The binder covers a mostly helical stretch of FliD, the flagellar filament capping protein of Bacillota, where aromatic and methionine side chains lie among glutamates and glutamines. It is a nanobody of 122 residues, numbered sequentially along the chain, as is the target. Every complex here is a computed model, and every binding outcome a prediction rather than a measurement.

Target sequence: MDNIKTKAGNSNSTNNTFSFGRKLNRIEDQIDRFEDRLTQIEDRYWRQFTAMEKAIQQSNSQMSYLMQQFSM

Starting nanobody: QVQLQESGGGSVQPGGSLTLSCAASGYGFTIFFSGWFRQAPGKENEGVAAILAGSGATTYADSVKGRFTISRDNAKDTVYLRMNSLKPEDTAIYYCASKVFLPSTGGLYTYWGQGTQVTVSS

In silico complex, binder last:
């Protein structure tokens, strides 16, 4: 996300630069939204798998439970 | 796509040691957890060890606790199985598996390696 935005973001007041700046901002916003969505999906999976450790601690068959998660 | 490649198998005498490696390669992926499985001739696939990539928590089959150690190098996307005090009963084809998130699809998938032979010979 941050790697796409440059530090050369000082505005330029010419019409060409202004129009180009708006197009660049829209592309950056789209990229940011996609990256945010992917981050949210990945974070949900991390929470699910962190909760898996707690479930394993409550199980008599810790290895069997964890191995089943490879099939999901 | 992600590919898993095992290495480090071979033949050793009882009491010997081997370290297996499972390297993941591909574009844009995140491994959430990984494990080692083994299949001896005439037997069903058995889970051996697993490691969660986030917390680093590990679990082991009872038959290998204290002898085997699973570990992970996040920078290399590589999972290891250090096997000490090997017994003839450890003879098997060892497979690695990883649960992988692919940003390109937003999906979660299981990938398997092709296996590496470990033989603990008389």
């Amino acid at each position: 996300m941050d790697n796409i935005k440059t530090k050369a973001g000082n505005s330029n007041s010419t019409n060409n630069t202004f129009s180009f700046g708006r197009k660049l901002n829209r592309i950056e916003d789209q990229i940011d939204r996609f990256e945010d969505r992917l981050t949210q999906i990945e974070d949900r999976y991390w929470r699910q798998f962190t909760a898996m450790e707690k479930a394993i601690q409550q199980s008599n068959s810790q290895m069997s439970y964890l191995m089943q998660q490879f099939s999901m | 796509q992600v590919q898993l490649q095992e290495s480090g198998g071979g033949s050793v005498q009882p009491g010997g040691s081997l370290t297996l490696s499972c390297a993941a390669s591909g574009y844009g992926f995140t491994i959430f957890f990984s494990g080692w499985f083994r299949q001896a001739p005439g037997k069903e696939n058995e889970g051996v060890a697993a490691i969660l990539a986030g917390s680093g928590a590990t679990t082991y089959a009872d038959s290998v606790k204290g002898r085997f150690t699973i570990s992970r190098d996040n920078a290399k996307d590589t999972v290891y199985l250090r096997m000490n005090s090997l017994k003839p009963e450890d003879t098997a084809i060892y497979y690695c598996a990883s649960k992988v998130f692919l940003p390109s699809t937003g999906g979660l998938y299981t990938y398997w390696g092709q296996g590496t032979q470990v033989t603990v010979s008389s």

Mutations are always in the binder, and each candidate is made from and compared with the best design so far.

## Candidate 1

Binder A50 in CDR2 rests on target L66, while K99 in CDR3 hydrogen-bonds to the backbone of target Q69 and M72. What follows from A50->V and K99->W?

Prediction: The pair destabilizes the complex and is dropped. No reliable pose emerges, so crowding and lost hydrogen bonds are only possible explanations.

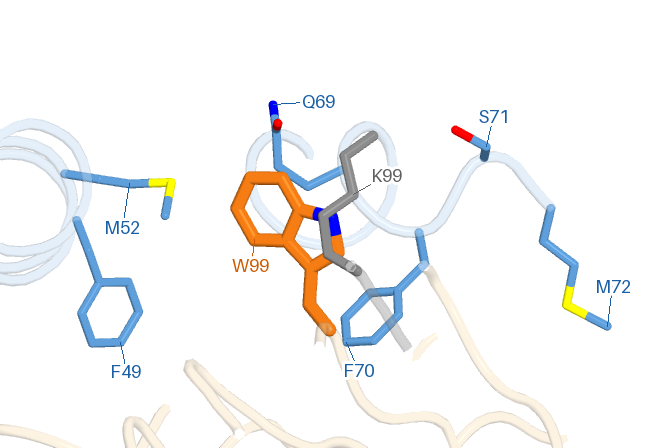
K99->W near target Q69, F70 and M72, with the old side chain gray, the new one orange and the target blue. The close-ups each come from a single predicted structure, whose polar contacts are dashed; the description keeps to bonds found in a majority of the models.

## Candidate 2

Binder A57 grazes target E53, A97 touches F70, and F101 lies against I41, E42 and Y45. How do A57->P, A97->L and F101->R fare?

Prediction: Binding is reduced, and the starting design stays. The binder cannot be placed with confidence; losing the ring at 101 is one plausible cause.

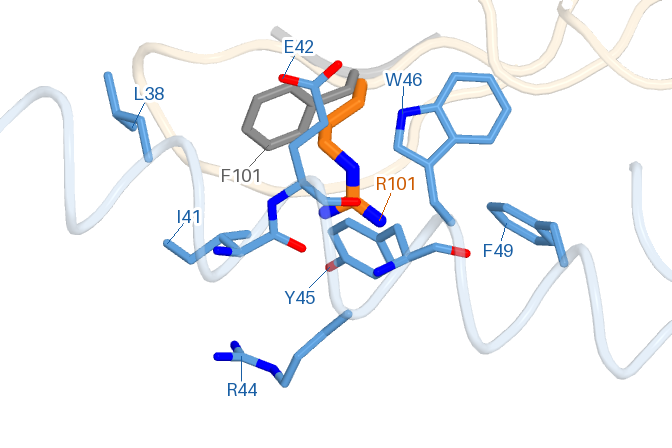
F101->R, overlaid on the earlier pose, near target I41, E42 and Y45.

## Candidate 3

In CDR1, binder F33 meets target F49, M52, L66, Q69 and F70. Binder L52 touches M52 and E53, and T110 lies against F70, hydrogen-bonding to its backbone. What about F33->E, L52->F and T110->S?

Prediction: The effect is positive, and all three are carried forward. E33 retains only F49 and F70, S110 loses its hydrogen bond, and F52 contacts F49, E53 and I56. Elsewhere, binder K99 gains F49 and F70, A61 gains M63, and T30 loses its bond to E42. The larger ring at 52 may outweigh the losses, but it is not tested alone.

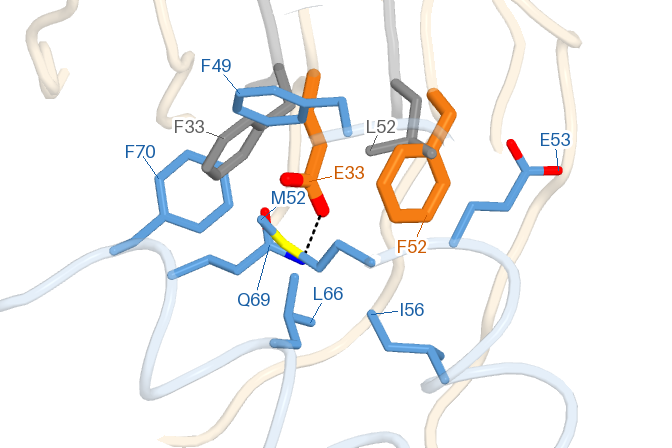
F33->E and L52->F among target F49, M52, E53, I56 and F70.

## Candidate 4

Binder F52 now covers target F49, E53 and I56, and A97 still touches F70. Where do F52->N and A97->M lead?

Prediction: They strongly destabilize the complex and are discarded. With no dependable pose, we can only suspect that asparagine offers too little nonpolar surface or that methionine is too long.

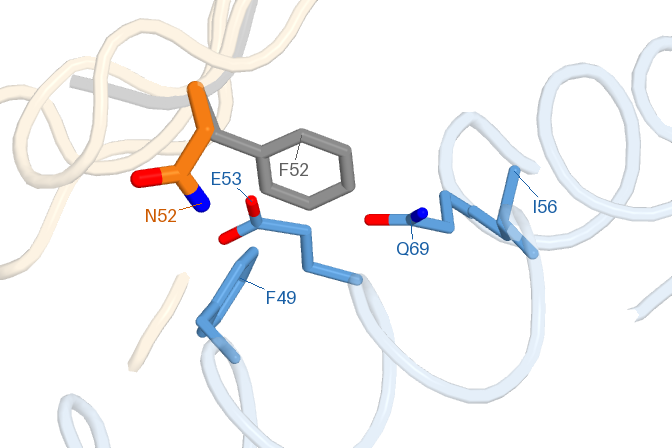
F52->N, overlaid on the earlier pose, near target F49, E53 and I56.

## Candidate 5

Binder E33 touches target F49 and F70, F52 touches F49, E53 and I56, and G54 skims W46. What if the reversions E33->F and F52->L accompany G54->R?

Prediction: The effect is negative, so none is adopted. The pose is too uncertain to say which mutation matters.

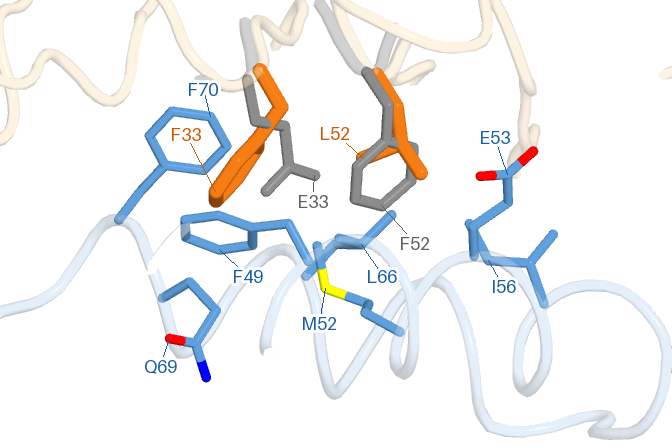
E33->F and F52->L near target F49, M52, E53 and F70.

## Candidate 6

Binder G54, with no side chain, hardly reaches target W46. What does G54->R do alone?

Prediction: It stabilizes the complex and is kept. R54 lies against W46, and arginine's long chain and flat, charged tip suit an indole ring. This suggests that the paired reversions caused the previous loss.

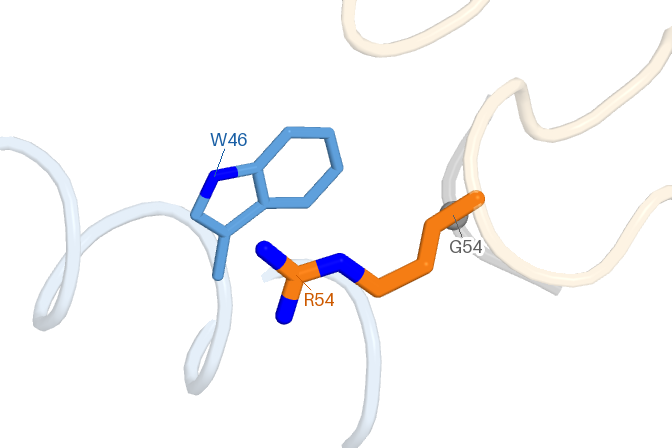
G54->R beside target W46.

## Candidate 7

In CDR2, binder F52 contacts target F49, M52, E53 and I56, S55 hydrogen-bonds to E53, and A57 touches E53. How do F52->L, S55->A and A57->Y compare?

Prediction: Binding is greatly reduced, and the set is rejected. Y57 adds I56, Q57 and a hydrogen bond to Q62, but L52 gives up M52 and I56, and A55 cannot bond to E53. Those losses may outweigh the gains.

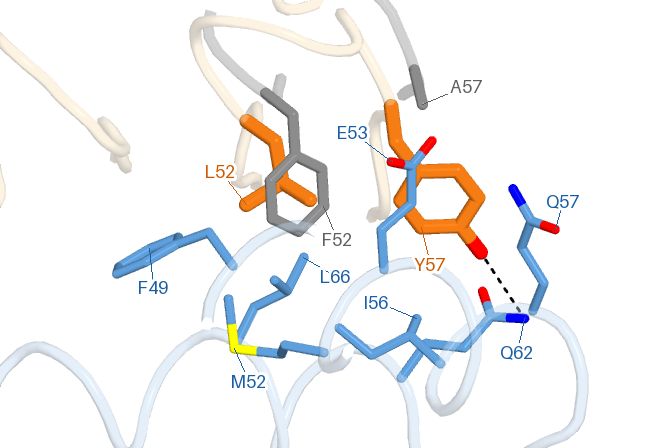
F52->L and A57->Y near target E53, I56, Q57 and Q62.

## Candidate 8

Binder T30 brushes target E42 and W46, F32 sits among E42, Y45, W46 and F49, and S55 bonds to E53. What comes of T30->Y, F32->D and S55->G?

Prediction: The effect is strongly negative, and all are dropped. No trustworthy pose is found, though an aspartate among aromatic rings and beside a glutamate is a chemically poor match.

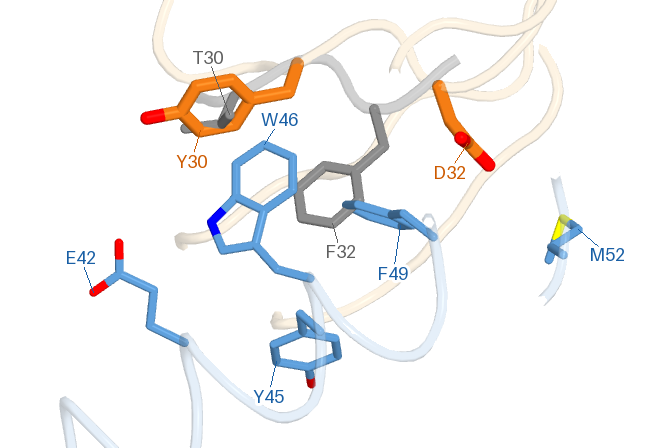
F32->D and T30->Y near target E42, Y45, W46 and F49.

## Candidate 9

In CDR3, binder P103 just reaches target L38, and S110 is in faint contact with Q69, F70 and M72. What happens with P103->R and S110->T?

Prediction: Binding is improved, and both are retained. R103 rests on L38 and forms a salt bridge with E42, while T110 settles against F70. Charge pairing and threonine's extra methyl may both contribute.

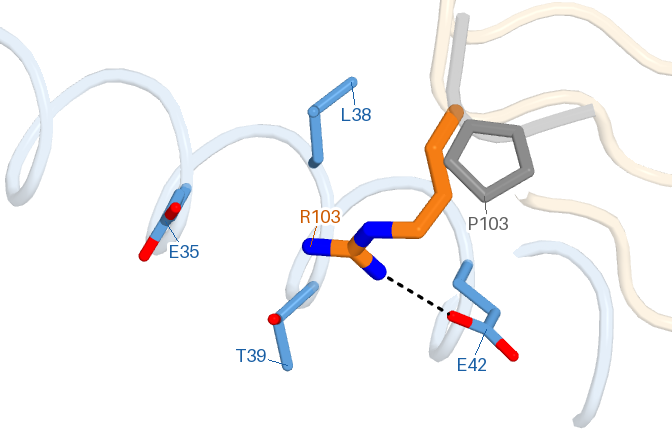
P103->R beside target E35, L38, T39 and E42.

## Candidate 10

Binder F32 contacts target E42, Y45, W46 and F49. How does F32->I fare?

Prediction: It destabilizes the complex, so F32 stays. Isoleucine keeps W46 and F49 but loses E42 and Y45, suggesting that this site needs the reach of a ring as well as hydrophobicity.

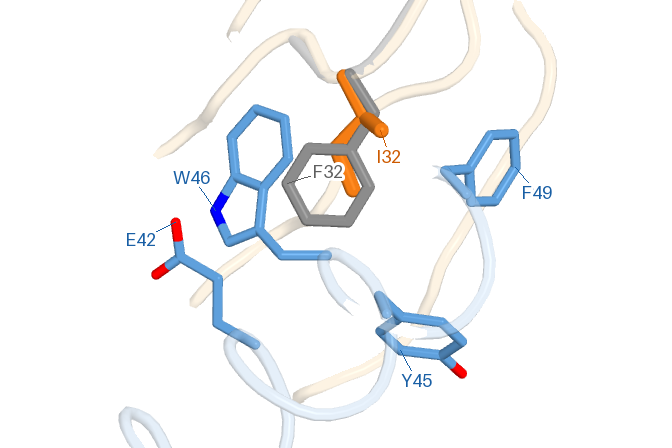
F32->I among target E42, Y45, W46 and F49.

## Candidate 11

Binder T30 at this stage hydrogen-bonds to target E42 and touches W46. What does T30->Y do?

Prediction: Binding is sharply reduced, and threonine remains. Y30 touches E42 without the hydrogen bond and loses W46, while binder F32 also loses E42. The bulky ring probably unsettles this part of CDR1.

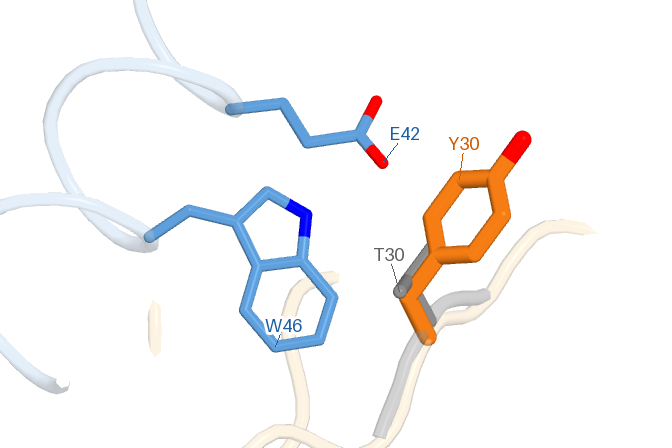
T30->Y beside target E42 and W46.

## Candidate 12

Binder F32 lies among target E42, Y45, W46 and F49. Binder E33 touches F49 and F70 and hydrogen-bonds to Q69, and A57 touches E53. What follows from F32->Y, E33->F and A57->R?

Prediction: Together they stabilize the complex and are carried forward. Y32 keeps the aromatic contacts and hydrogen-bonds to the E42 backbone, F33 regains M52 and L66, and R57 forms a salt bridge with E53 while touching Q57. Binder F52 trades F49 and I56 for M52 and L66. Each mutation looks well matched, but their shares cannot be separated.

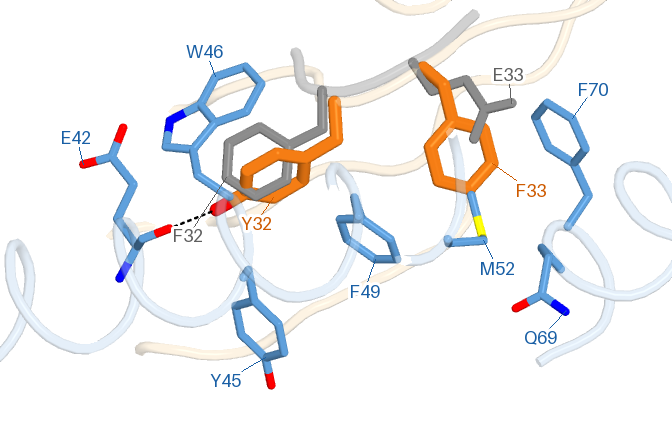
E33->F and F32->Y near target E42, Y45, W46, F49, M52 and F70.

## Candidate 13

Binder G35 and S98 each only graze target F70. Where do G35->Q and S98->A lead?

Prediction: The effect is strongly negative, and neither is kept. Q35 presses against F70 and A98 remains marginal, while binder F33 loses Q69 and T59 loses M63. Added bulk at 35 may displace its neighbours, although the contacts do not settle this.

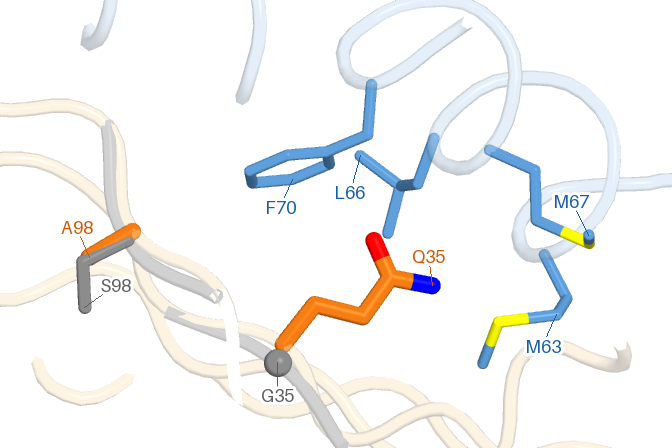
G35->Q and S98->A near target M63, L66, M67 and F70.

## Candidate 14

Binder T59 in CDR2 rests against target Q62 and M63. What about T59->S?

Prediction: Binding is essentially unchanged, and T59 stays. Serine only brushes M63 and L66, so the threonine's methyl seems to contribute little.

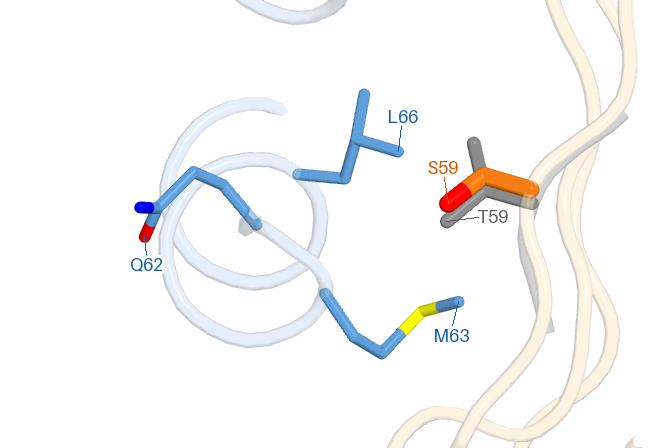
T59->S near target Q62, M63 and L66.

## Candidate 15

Binder T30 hydrogen-bonds to target E42 and touches W46, which I31 skims and R54 lies against. How do T30->I, I31->V and R54->W fare?

Prediction: They greatly destabilize the complex and are set aside. I30 loses the hydrogen bond and W46, V31 makes no lasting contact, and W54 still meets W46. The missing hydroxyl at 30 is a plausible cause, though not an isolated one.

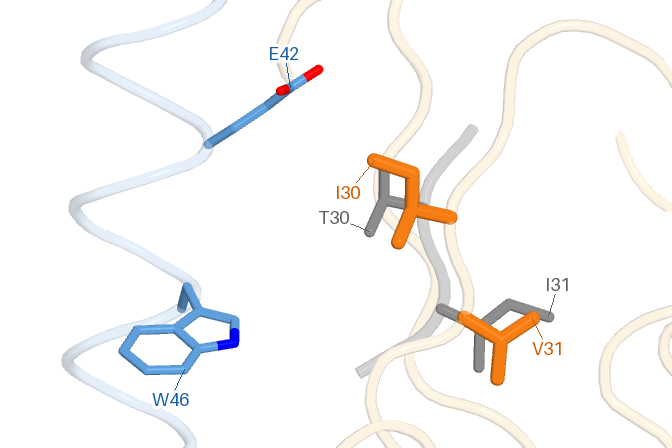
T30->I and I31->V near target E42 and W46.

## Candidate 16

Binder T30 both bonds to target E42 and nestles against E42 and W46. What does T30->N do?

Prediction: Binding is reduced, so T30 is retained. Asparagine preserves the hydrogen bond but not the packing, which suggests that threonine's compact shape matters alongside its hydroxyl.

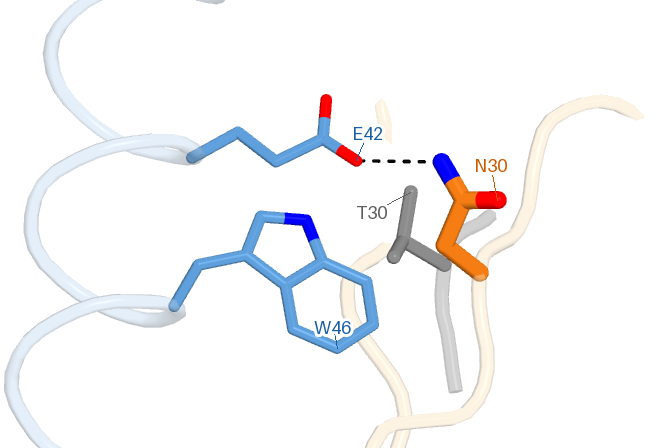
T30->N beside target E42 and W46.

## Candidate 17

Binder F33 contacts target F49, M52, L66, Q69 and F70, F52 meets M52, E53 and L66, and L108 touches Y45 and F49. What comes of F33->R, F52->H and L108->D?

Prediction: The effect is strongly negative, and the candidate is dropped. Its pose is unreliable, but putting polar and charged groups against so much nonpolar surface is a likely cause.

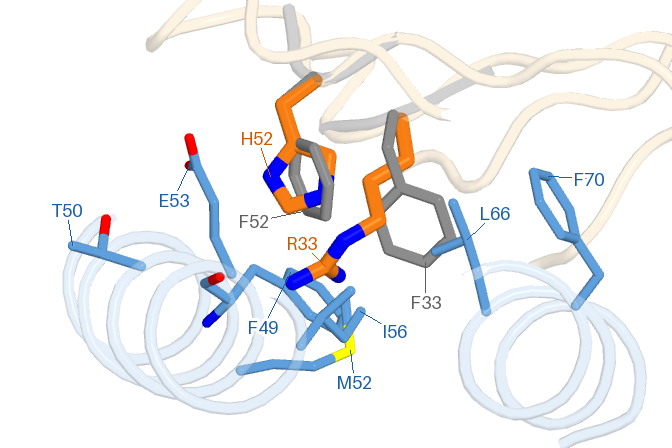
F33->R and F52->H, overlaid on the earlier pose, near target F49, M52, L66 and F70.

## Candidate 18

Binder Y32 bonds to the backbone of target E42 and touches Y45, W46 and F49, while R57 pairs with E53. What happens with Y32->I and R57->V?

Prediction: Binding is much reduced, and neither is adopted. I32 loses Y45 and the hydrogen bond, echoing candidate 10, and V57 touches E53 and Q57 without a salt bridge. Both losses probably count.

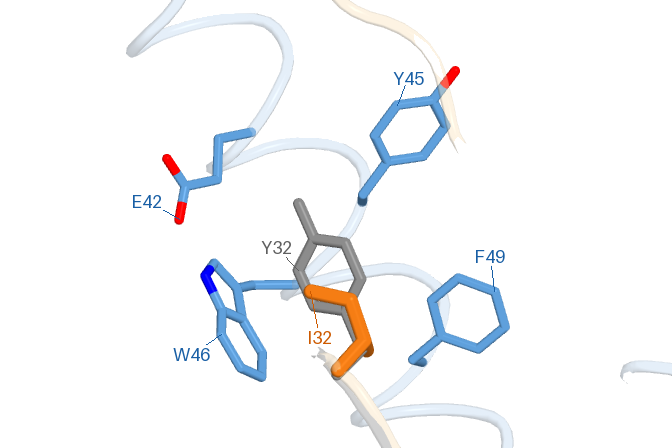
Y32->I among target E42, Y45, W46 and F49.

## What the target wants

The overall best is candidate 12, with a confidently modelled interface and far better predicted binding than the start. It carries F32->Y, L52->F, G54->R, A57->R and P103->R; positions 33 and 110 have returned to their original residues.

Final nanobody: QVQLQESGGGSVQPGGSLTLSCAASGYGFTIYFSGWFRQAPGKENEGVAAIFARSGRTTYADSVKGRFTISRDNAKDTVYLRMNSLKPEDTAIYYCASKVFLRSTGGLYTYWGQGTQVTVSS

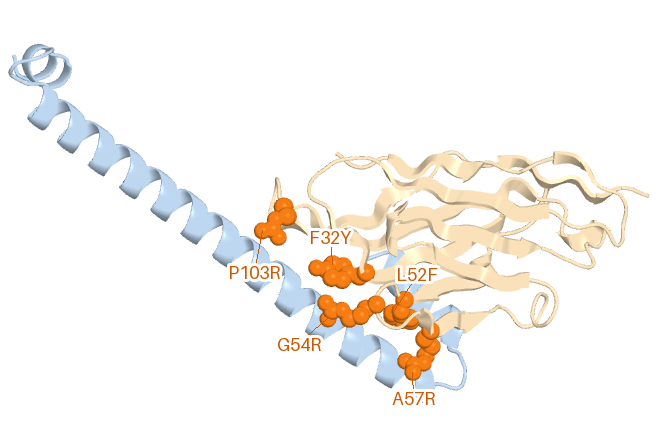
The final complex, with the target pale blue, the binder pale orange and the changed side chains as orange spheres.

The predictions favor rings over the target's aromatic and nonpolar surface: binder Y32 against Y45, W46 and F49, F33 against F49, M52, L66 and F70, and F52 against M52 and L66. Binder F37, F101 and L108 extend this cover in the model, though none is tested alone.

They also favor arginines around that core: binder R54 on target W46, R57 paired with E53, and R103 paired with E42 and, in the final model, E35. Only R54 is shown to help by itself. Small hydroxyl-bearing residues supply hydrogen bonds, from binder T30 to E42, S55 to E53 and T110 to the F70 backbone, while position 59 accepts threonine or serine.

The clearest things to avoid are isoleucine at 32 and tyrosine or asparagine at 30. Evidence from combined mutations also argues against enlarging binder positions 35, 50 and 97, or making the nonpolar core broadly polar, although glutamate at 33 is tolerated along the way.